Mutations in an antibody Fv modelled against an Apibacter muscae HTH domain

A lone histidine sits on a helix, flanked by lysine, arginine and glutamine, in the site that this antibody Fv covers on the HTH psq-type domain-containing protein of Apibacter muscae. All structures and binding outcomes here come from computation, not measurement.

Target, possibly one domain of the protein: MKTTKNKRMSYSDITSETKKKVLDYYLNNSNNSIPDLEKKFNISQKLIHRIIEEGRKEKQPIKKQED

Starting Fv: VH: QVQLPESGPRLVKPSETLSLTCSVSGESFWRRRLVVTWIRQHPGKGLEWIGNIYYSGITNYSPSLKTRLTISIDTSKNQFYLRLNSATAADTAVYYCARGVNLGLSPRDPLVSLDVWGQGTTVTVSS VL: DIVMTQSPLSLPVTPGEPASISCRSSQSYTPNGGEIFPDWYLQKPGQSPQLLIYLDDARESGVPDRFSGSGSGTYFTLKISRVEAEDVGVYYCMQGRQAPDTFGQGTKVEIK

Co-folded model of the target and the binder:
């Protein structure tokens, strides 16, 4: 799939396949940095952190208690 | 709501060691990203970061407290400890522990958010 | 150390009106090129702080959509589109990107 640079990219613009690739790198590689991942995937640092957090929530076995 | 009970003596004499314990439930899948953070708040003042500890045992300390401060972990009990030596009246505060998550890649490239806070315990340092 | 500077420090508001709090970081990047994405916390009277916003603009679960965060570089803003009585308390920004983690001074929001 051809990645097109955009002046502004949102979380919803990122495919599920790409999110999985970023998360796999995150889980399996502690020697890189977030700026390195930004360069590798051409995805902003904020969105990379967002992918990581959403991946954590999907695999969390205990839900937060709602009020 | 997740509870983070803090325990320890609430009255501490000057020159003695302030000691607190925090019990935290960790996620087994994401334990590498768990960061327990200690924060205090002096009467009528804002929040002051004291330090943190990762599940691996890596610590960071506030520069102003570093010489008196030890933060440690007992992973078998999921208990986290704060020790502040040589207490003075200036250490009187509400002490919080908070559960954090590291959204960075490692303790060396962190992004820490504090998603659950304890109720806090008031520690008074007085003769 | 990264210093977080809040403005204003005291914010009296009229219910139903918007409110805005700013936070400025002393630097845009860490030495390895990491960007600053602050959190926002609310401490209601007599309570522990609670996370409202993380990653600059992401709402924590259960936080009403009248709260929004935004910003870039060194300048960040928390907005409340319509203040309610339950929104009173002290608001703090925090950076957790580079130890020592640092809080802003706090902004006390209270009803006029």
């Amino acid at each position: 799939m051809k990645t097109t640079k955009n002046k502004r990219m949102s979380y919803s613009d990122i495919t599920s396949e790409t999110k999985k690739k970023v998360l796999d790198y995150y889980l399996n590689n502690s020697n890189n940095s977030i700026p390195d991942l930004e360069k590798k995937f051409n995805i902003s640092q904020k969105l990379i952190h967002r992918i990581i957090e959403e991946g954590r929530k999907e695999k969390q076995p205990i839900k937060k208690q709602e009020d | 709501q997740v509870q983070l009970p803090e325990s320890g003596p609430r009255l501490v004499k000057p020159s003695e060691t302030l000691s607190l314990t925090c019990s935290v439930s960790g996620e087994s899948f994401w334990r590498r990203r768990l960061v327990v953070t200690w924060i205090r708040q002096h009467p009528g003042k804002g929040l002051e970061w004291i330090g943190n500890i990762y599940y691996s045992g890596i610590t960071n300390y506030s520069p102003s407290l570093k010489t008196r401060l030890t933060i440690s972990i007992d992973t078998s009990k999921n208990q986290f400890y704060l020790r502040l030596n040589s207490a003075t009246a200036a250490d009187t505060a509400v002490y919080y522990c908070a559960r954090g998550v590291n959204l960075g890649l490692s303790p060396r490239d962190p992004l820490v958010s504090l998603d659950v806070w304890g109720q806090g315990t008031t520690v008074t340092v007085s003769s | 150390d990264i210093v977080m500077t809040q403005s204003p420090l005291s914010l009296p508001v009229t219910p139903g009106e918007p409110a805005s709090i700013s936070c400025r970081s002393s630097q845009s990047y860490t030495p390895n090129g990491g960007e600053i994405f602050p959190d926002w916390y609310l401490q209601k009277p007599g309570q522990s702080p609670q996370l409202l916003i993380y990653l600059d603009d992401a709402r924590e679960s259960g936080v009403p959509d009248r709260f929004s965060g935004s910003g870039s570089g060194t300048y960040f803003t928390l907005k409340i589109s319509r203040v309610e009585a339950e929104d009173v308390g002290v608001y703090y920004c925090m950076q957790g990107r580079q130890a020592p983690d640092t809080f802003g001074q706090g902004t006390k929001v209270e009803i006029k």

Numbering runs sequentially along each chain. Binder residues are marked VH or VL, and unmarked residues belong to the target. Initially, VH CDR-H1 lies against Tyr26, Leu27 and Arg56, CDR-H3 reaches Ile34 and the histidine, His49, and VL faces Gln45 and Lys46. The starting design is the first lead.

VL E35P, in CDR-L1, seems to diminish predicted affinity sharply. The glutamate rests against Gln45 and hydrogen-bonds to it through the backbone, despite lying near the like-charged Glu38. The mutant has no reliable pose. Proline lacks an amide hydrogen and restricts the backbone, so it may disrupt that bond or the loop's shape.

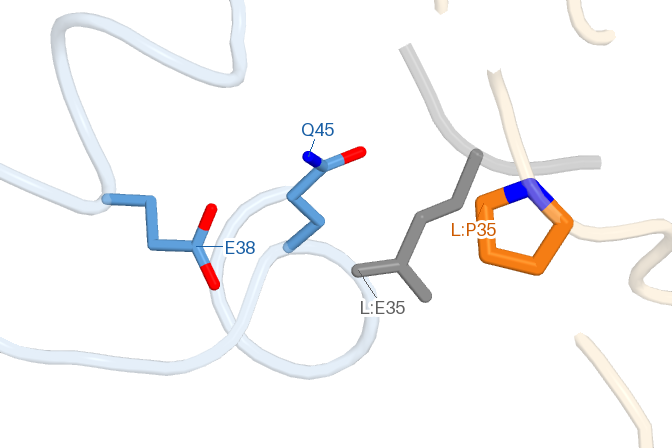
VL E35P beside Glu38 and Gln45, with the old side chain gray, the new one orange and target residues blue. These views use one predicted model apiece and draw its polar contacts as dashes; the text goes by what most predictions agree on, which may be fewer bonds.

Introducing VH E27Q and VL F37W lowers predicted affinity. In CDR-H1, VH Glu27 forms a salt bridge with Arg56 and a hydrogen bond with Gln60; neutral glutamine keeps neither. In CDR-L1, the larger tryptophan retains the phenylalanine's contacts with Lys46 and His49 but loses Gln45, and the binder shifts. Either mutation could be responsible.

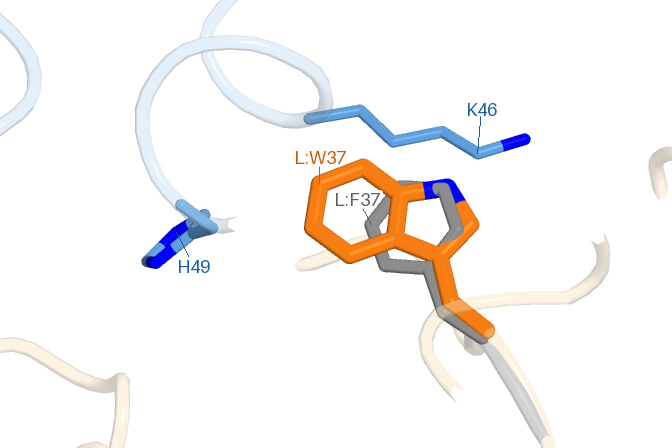
VL F37W with Lys46 and His49, the old binder overlaid on the new pose.

Given VH G104L and VL E60T, the mutant is expected to fall short of the current lead. VH Gly104, in CDR-H3, grazes Tyr26, Ile34 and His49, while VL Glu60, in CDR-L2, has no stable contact. No dependable pose emerges. Leucine may crowd the glycine's place, although the two mutations are not separated.

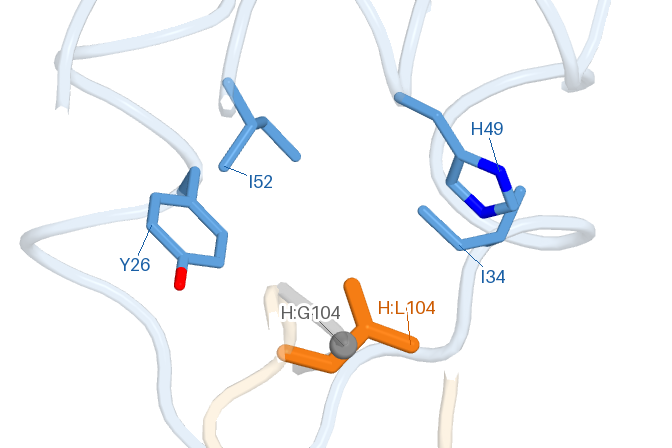
VH G104L among Tyr26, Ile34, His49 and Ile52.

With VL D57E, the binder is expected to bind about as tightly. This CDR-L2 position keeps its salt bridge to Lys46, and the longer side chain also lies along the lysine as the pose adjusts. Either acid apparently serves, and the lead retains aspartate.

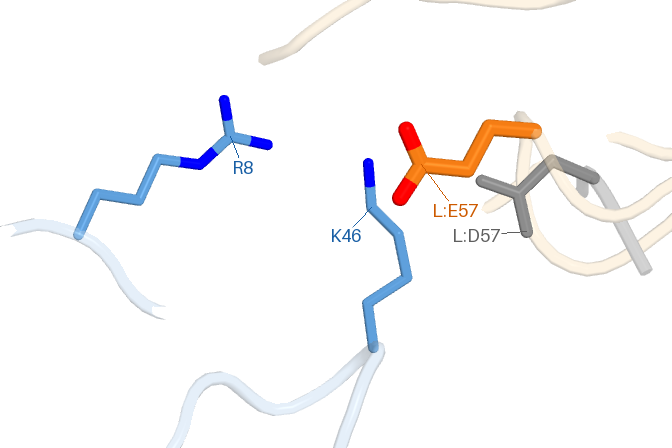
VL D57E with Arg8 and Lys46.

VH L111N with VL D57G is a large predicted loss for binding. The CDR-H3 leucine lies against His49, and the aspartate pairs with Lys46. A nonpolar contact and a charge are thus withdrawn together, and the mutant cannot be placed with confidence. The share of each is unknown.

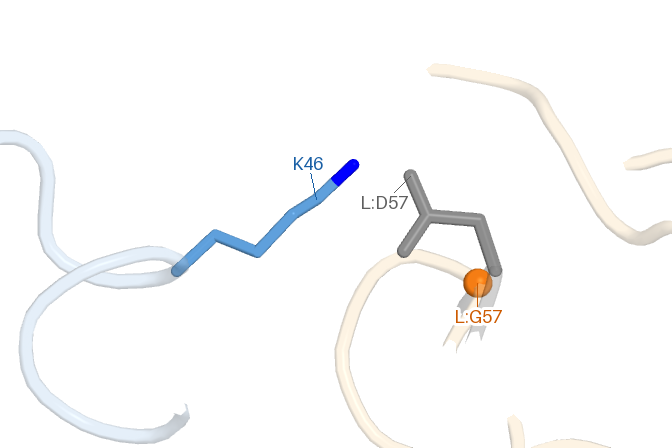
VL D57G near Lys46, the mutant overlaid on the earlier pose.

VH W30F with VL G34L seems to enhance affinity in the model. The CDR-H1 tryptophan covers Tyr26, Leu27 and Arg56, whereas phenylalanine meets Gln60 in a shifted pose. In CDR-L1, leucine replaces a glycine that only brushes Pro35 and Gln45, and it settles against the nonpolar Ile34 and Pro35. Elsewhere, VL Phe37 loses Gln45 and His49, and the VL Gly71 backbone gains a bond to Lys46. Neither mutation can be credited alone, and both enter the current lead.

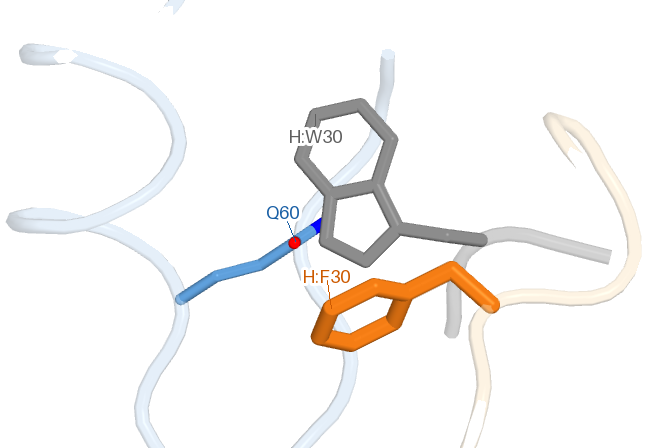
VH W30F with Gln60, the old binder overlaid on the new pose.

Introducing VL F37K greatly lowers predicted affinity. The phenylalanine now rests on Lys46, and its replacement leaves no trustworthy pose. Lysine removes the ring and brings positive charge toward a positive residue, either of which could explain the loss.

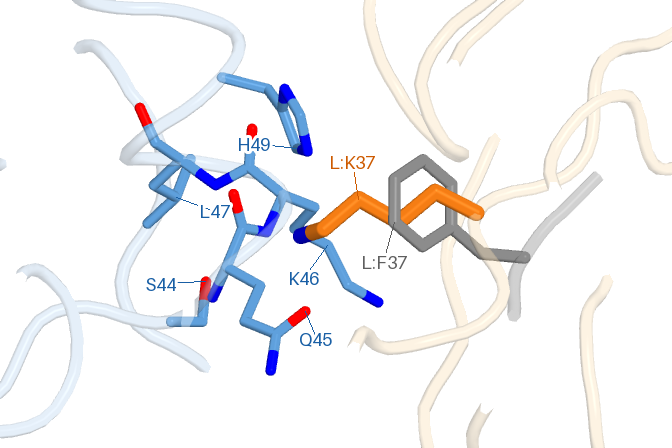
VL F37K with Ser44, Gln45, Lys46, Leu47 and His49, the mutant overlaid on the earlier pose.

Given VL Y29I, the mutant is expected to fall far short of the current lead. This CDR-L1 tyrosine makes only glancing contact with Gln45, yet isoleucine yields no reliable complex. The contacts do not explain this; the ring may support the loop's conformation.

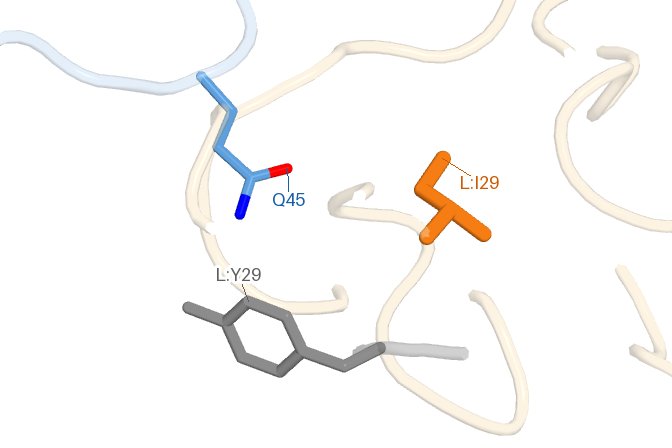
VL Y29I near Gln45, the mutant overlaid on the earlier pose.

With VL L34N, the binder is expected to bind about as tightly. Asparagine only skims Ile34, Pro35 and Gln45, giving up the leucine's closer fit. As the pose shifts, VL Asp57 regains its salt bridge to Lys46 and VL Gly71 loses its bond there. Leucine stays in the lead, but its nonpolar contact appears dispensable.

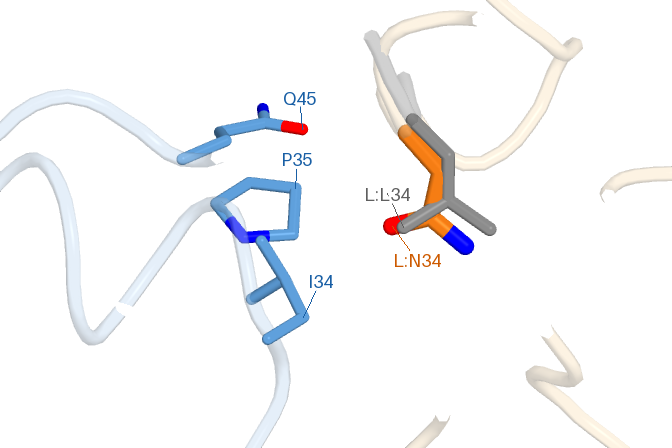
VL L34N with Ile34, Pro35 and Gln45.

VH F30H with VH G104N is a predicted loss for binding. Histidine gives up the phenylalanine's contact with Gln60 and finds no lasting partner. Asparagine touches Ile34 but lacks the glycine's backbone bond to Arg56, and the neighboring VH Leu105 leaves Ser33 and Ile34. As with VH G104L, a side chain here may disturb CDR-H3, but a second mutation again clouds the inference.

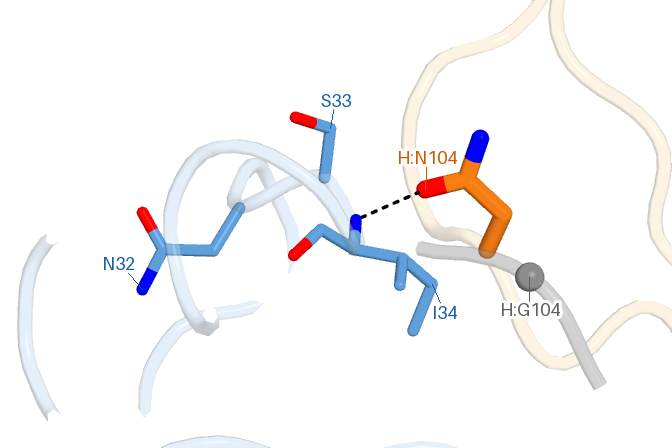
VH G104N with Asn32, Ser33 and Ile34, the old binder overlaid on the new pose.

VL R97N seems to diminish modelled affinity severely. The CDR-L3 arginine lies against His49 and hydrogen-bonds to it, while asparagine holds no stable contact, probably because it is too short. The binder moves, gaining VH contacts with Tyr26 and Arg56 but losing VL contacts with Lys46 and Arg50. The arginine may therefore help seat VL on this helix.

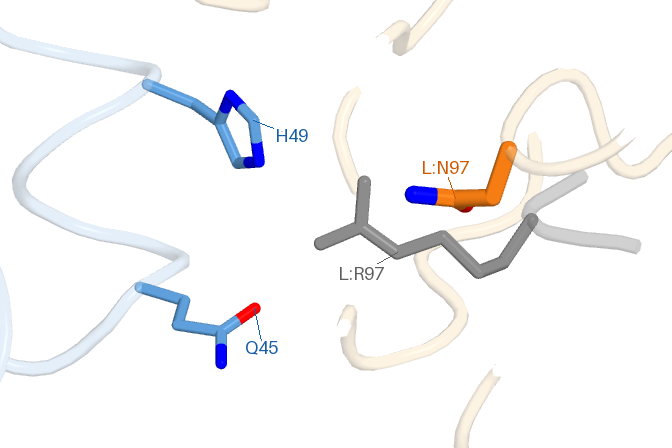
VL R97N with Gln45 and His49.

Introducing VH L103T and VL G96S raises predicted affinity. The CDR-H3 leucine touches Glu53 and bonds through its backbone to His49 and Arg56. Threonine loses the Arg56 bond but keeps the rest, adding a side-chain hydrogen bond to His49 and contact with Ile52. Its hydroxyl and methyl groups plausibly suit this mixed polar and nonpolar patch. The shifted pose also brings VH Phe30 onto Tyr26 and Leu27. Neither residue at VL position 96, in CDR-L3, steadily touches the target, though an indirect effect remains possible. Both mutations are carried forward.

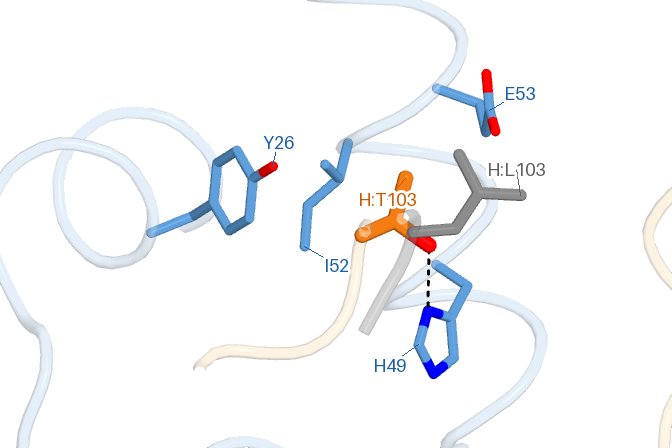
VH L103T with Tyr26, His49, Ile52 and Glu53, the old binder overlaid on the new pose.

Given VH D115E, the mutant is expected to surpass the current lead. Both acids at this CDR-H3 position form a salt bridge with Arg56, although glutamate also approaches the like-charged Glu53. VH Ser28 gains a hydrogen bond to Gln60, and VL Phe37 regains His49. The extra methylene may let the salt bridge form with the neighboring loops better seated. The mutation is kept.

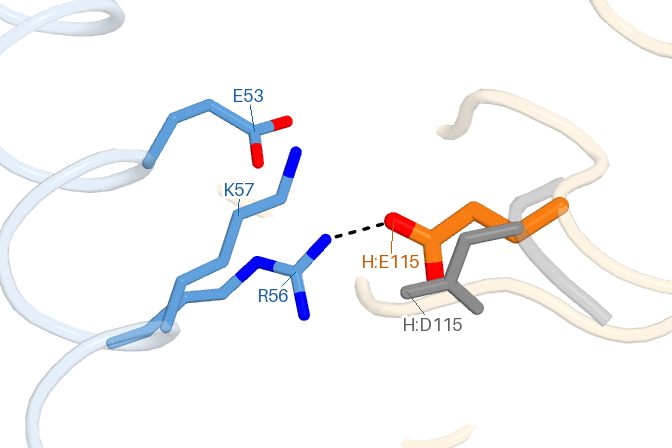
VH D115E with Glu53, Arg56 and Lys57.

With VL F37G and VL D56G, the binder is expected to bind far less tightly. The phenylalanine spans Gln45, Lys46 and His49, and the CDR-L2 aspartate both touches Lys46 and pairs with its charge. Glycines remove both side chains and may loosen the loops. No credible pose remains, and the loss cannot be assigned to either alone.

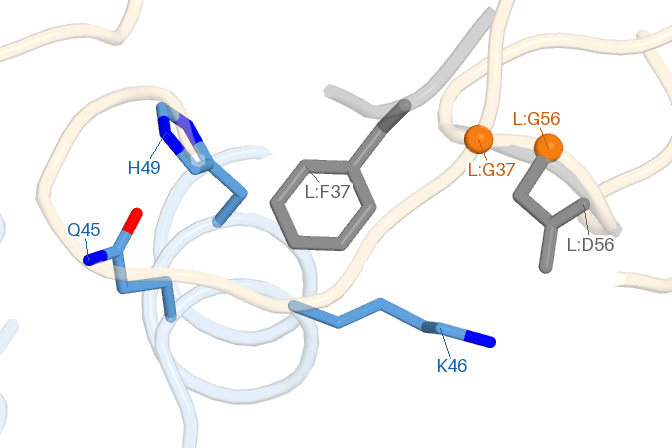
VL F37G and D56G with Gln45, Lys46 and His49, the mutant overlaid on the earlier pose.

VL N32L is predicted to be roughly binding-neutral. Asparagine and leucine alike only graze Pro35 from CDR-L1, which probably explains the tolerance. The VH Ser28 bond to Gln60 disappears without evident cost, and the lead keeps asparagine.

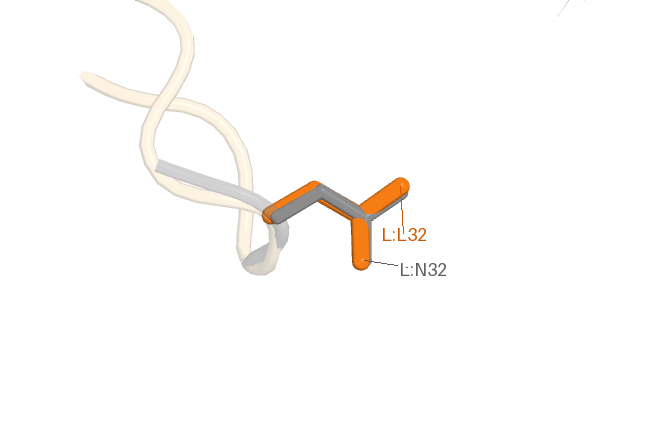
VL N32L, with no target residue close enough to be drawn.

The best design overall carries VH W30F, L103T and D115E with VL G34L and G96S. Its interface is modelled with confidence, and it is predicted to bind far better than the starting Fv.

Final Fv: VH: QVQLPESGPRLVKPSETLSLTCSVSGESFFRRRLVVTWIRQHPGKGLEWIGNIYYSGITNYSPSLKTRLTISIDTSKNQFYLRLNSATAADTAVYYCARGVNTGLSPRDPLVSLEVWGQGTTVTVSS VL: DIVMTQSPLSLPVTPGEPASISCRSSQSYTPNGLEIFPDWYLQKPGQSPQLLIYLDDARESGVPDRFSGSGSGTYFTLKISRVEAEDVGVYYCMQSRQAPDTFGQGTKVEIK

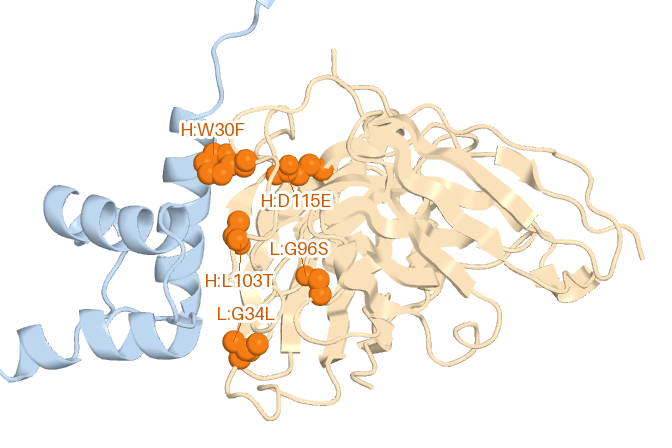
The final complex, with the target pale blue, the binder pale orange and side chains that differ from the start as orange spheres.

The predictions favor a binder that surrounds His49 and answers the nearby positive charges. At His49, they favor a long hydrogen-bond donor at VL Arg97 and an aromatic ring at VL Phe37, which also covers Gln45 and Lys46. Mutants with paired changes lend more tentative support to a small hydroxyl-bearing residue at VH Thr103 and a nonpolar one at VH Leu111. Lys46 is met by acids at VL positions 56 and 57, the latter accepting either length, while Arg56 is better served by glutamate than aspartate at VH position 115. VH Phe30 supplies a ring over Tyr26 and Leu27, and VL positions 32 and 34 tolerate both leucine and asparagine.

The models argue against proline at VL position 35, lysine at VL position 37, shortening VL Arg97 to asparagine, and replacing VL Tyr29 with isoleucine despite its slight contact. Less certainly, they discourage adding a side chain at VH Gly104, enlarging or removing the ring of VL Phe37, and stripping the acids that face Lys46.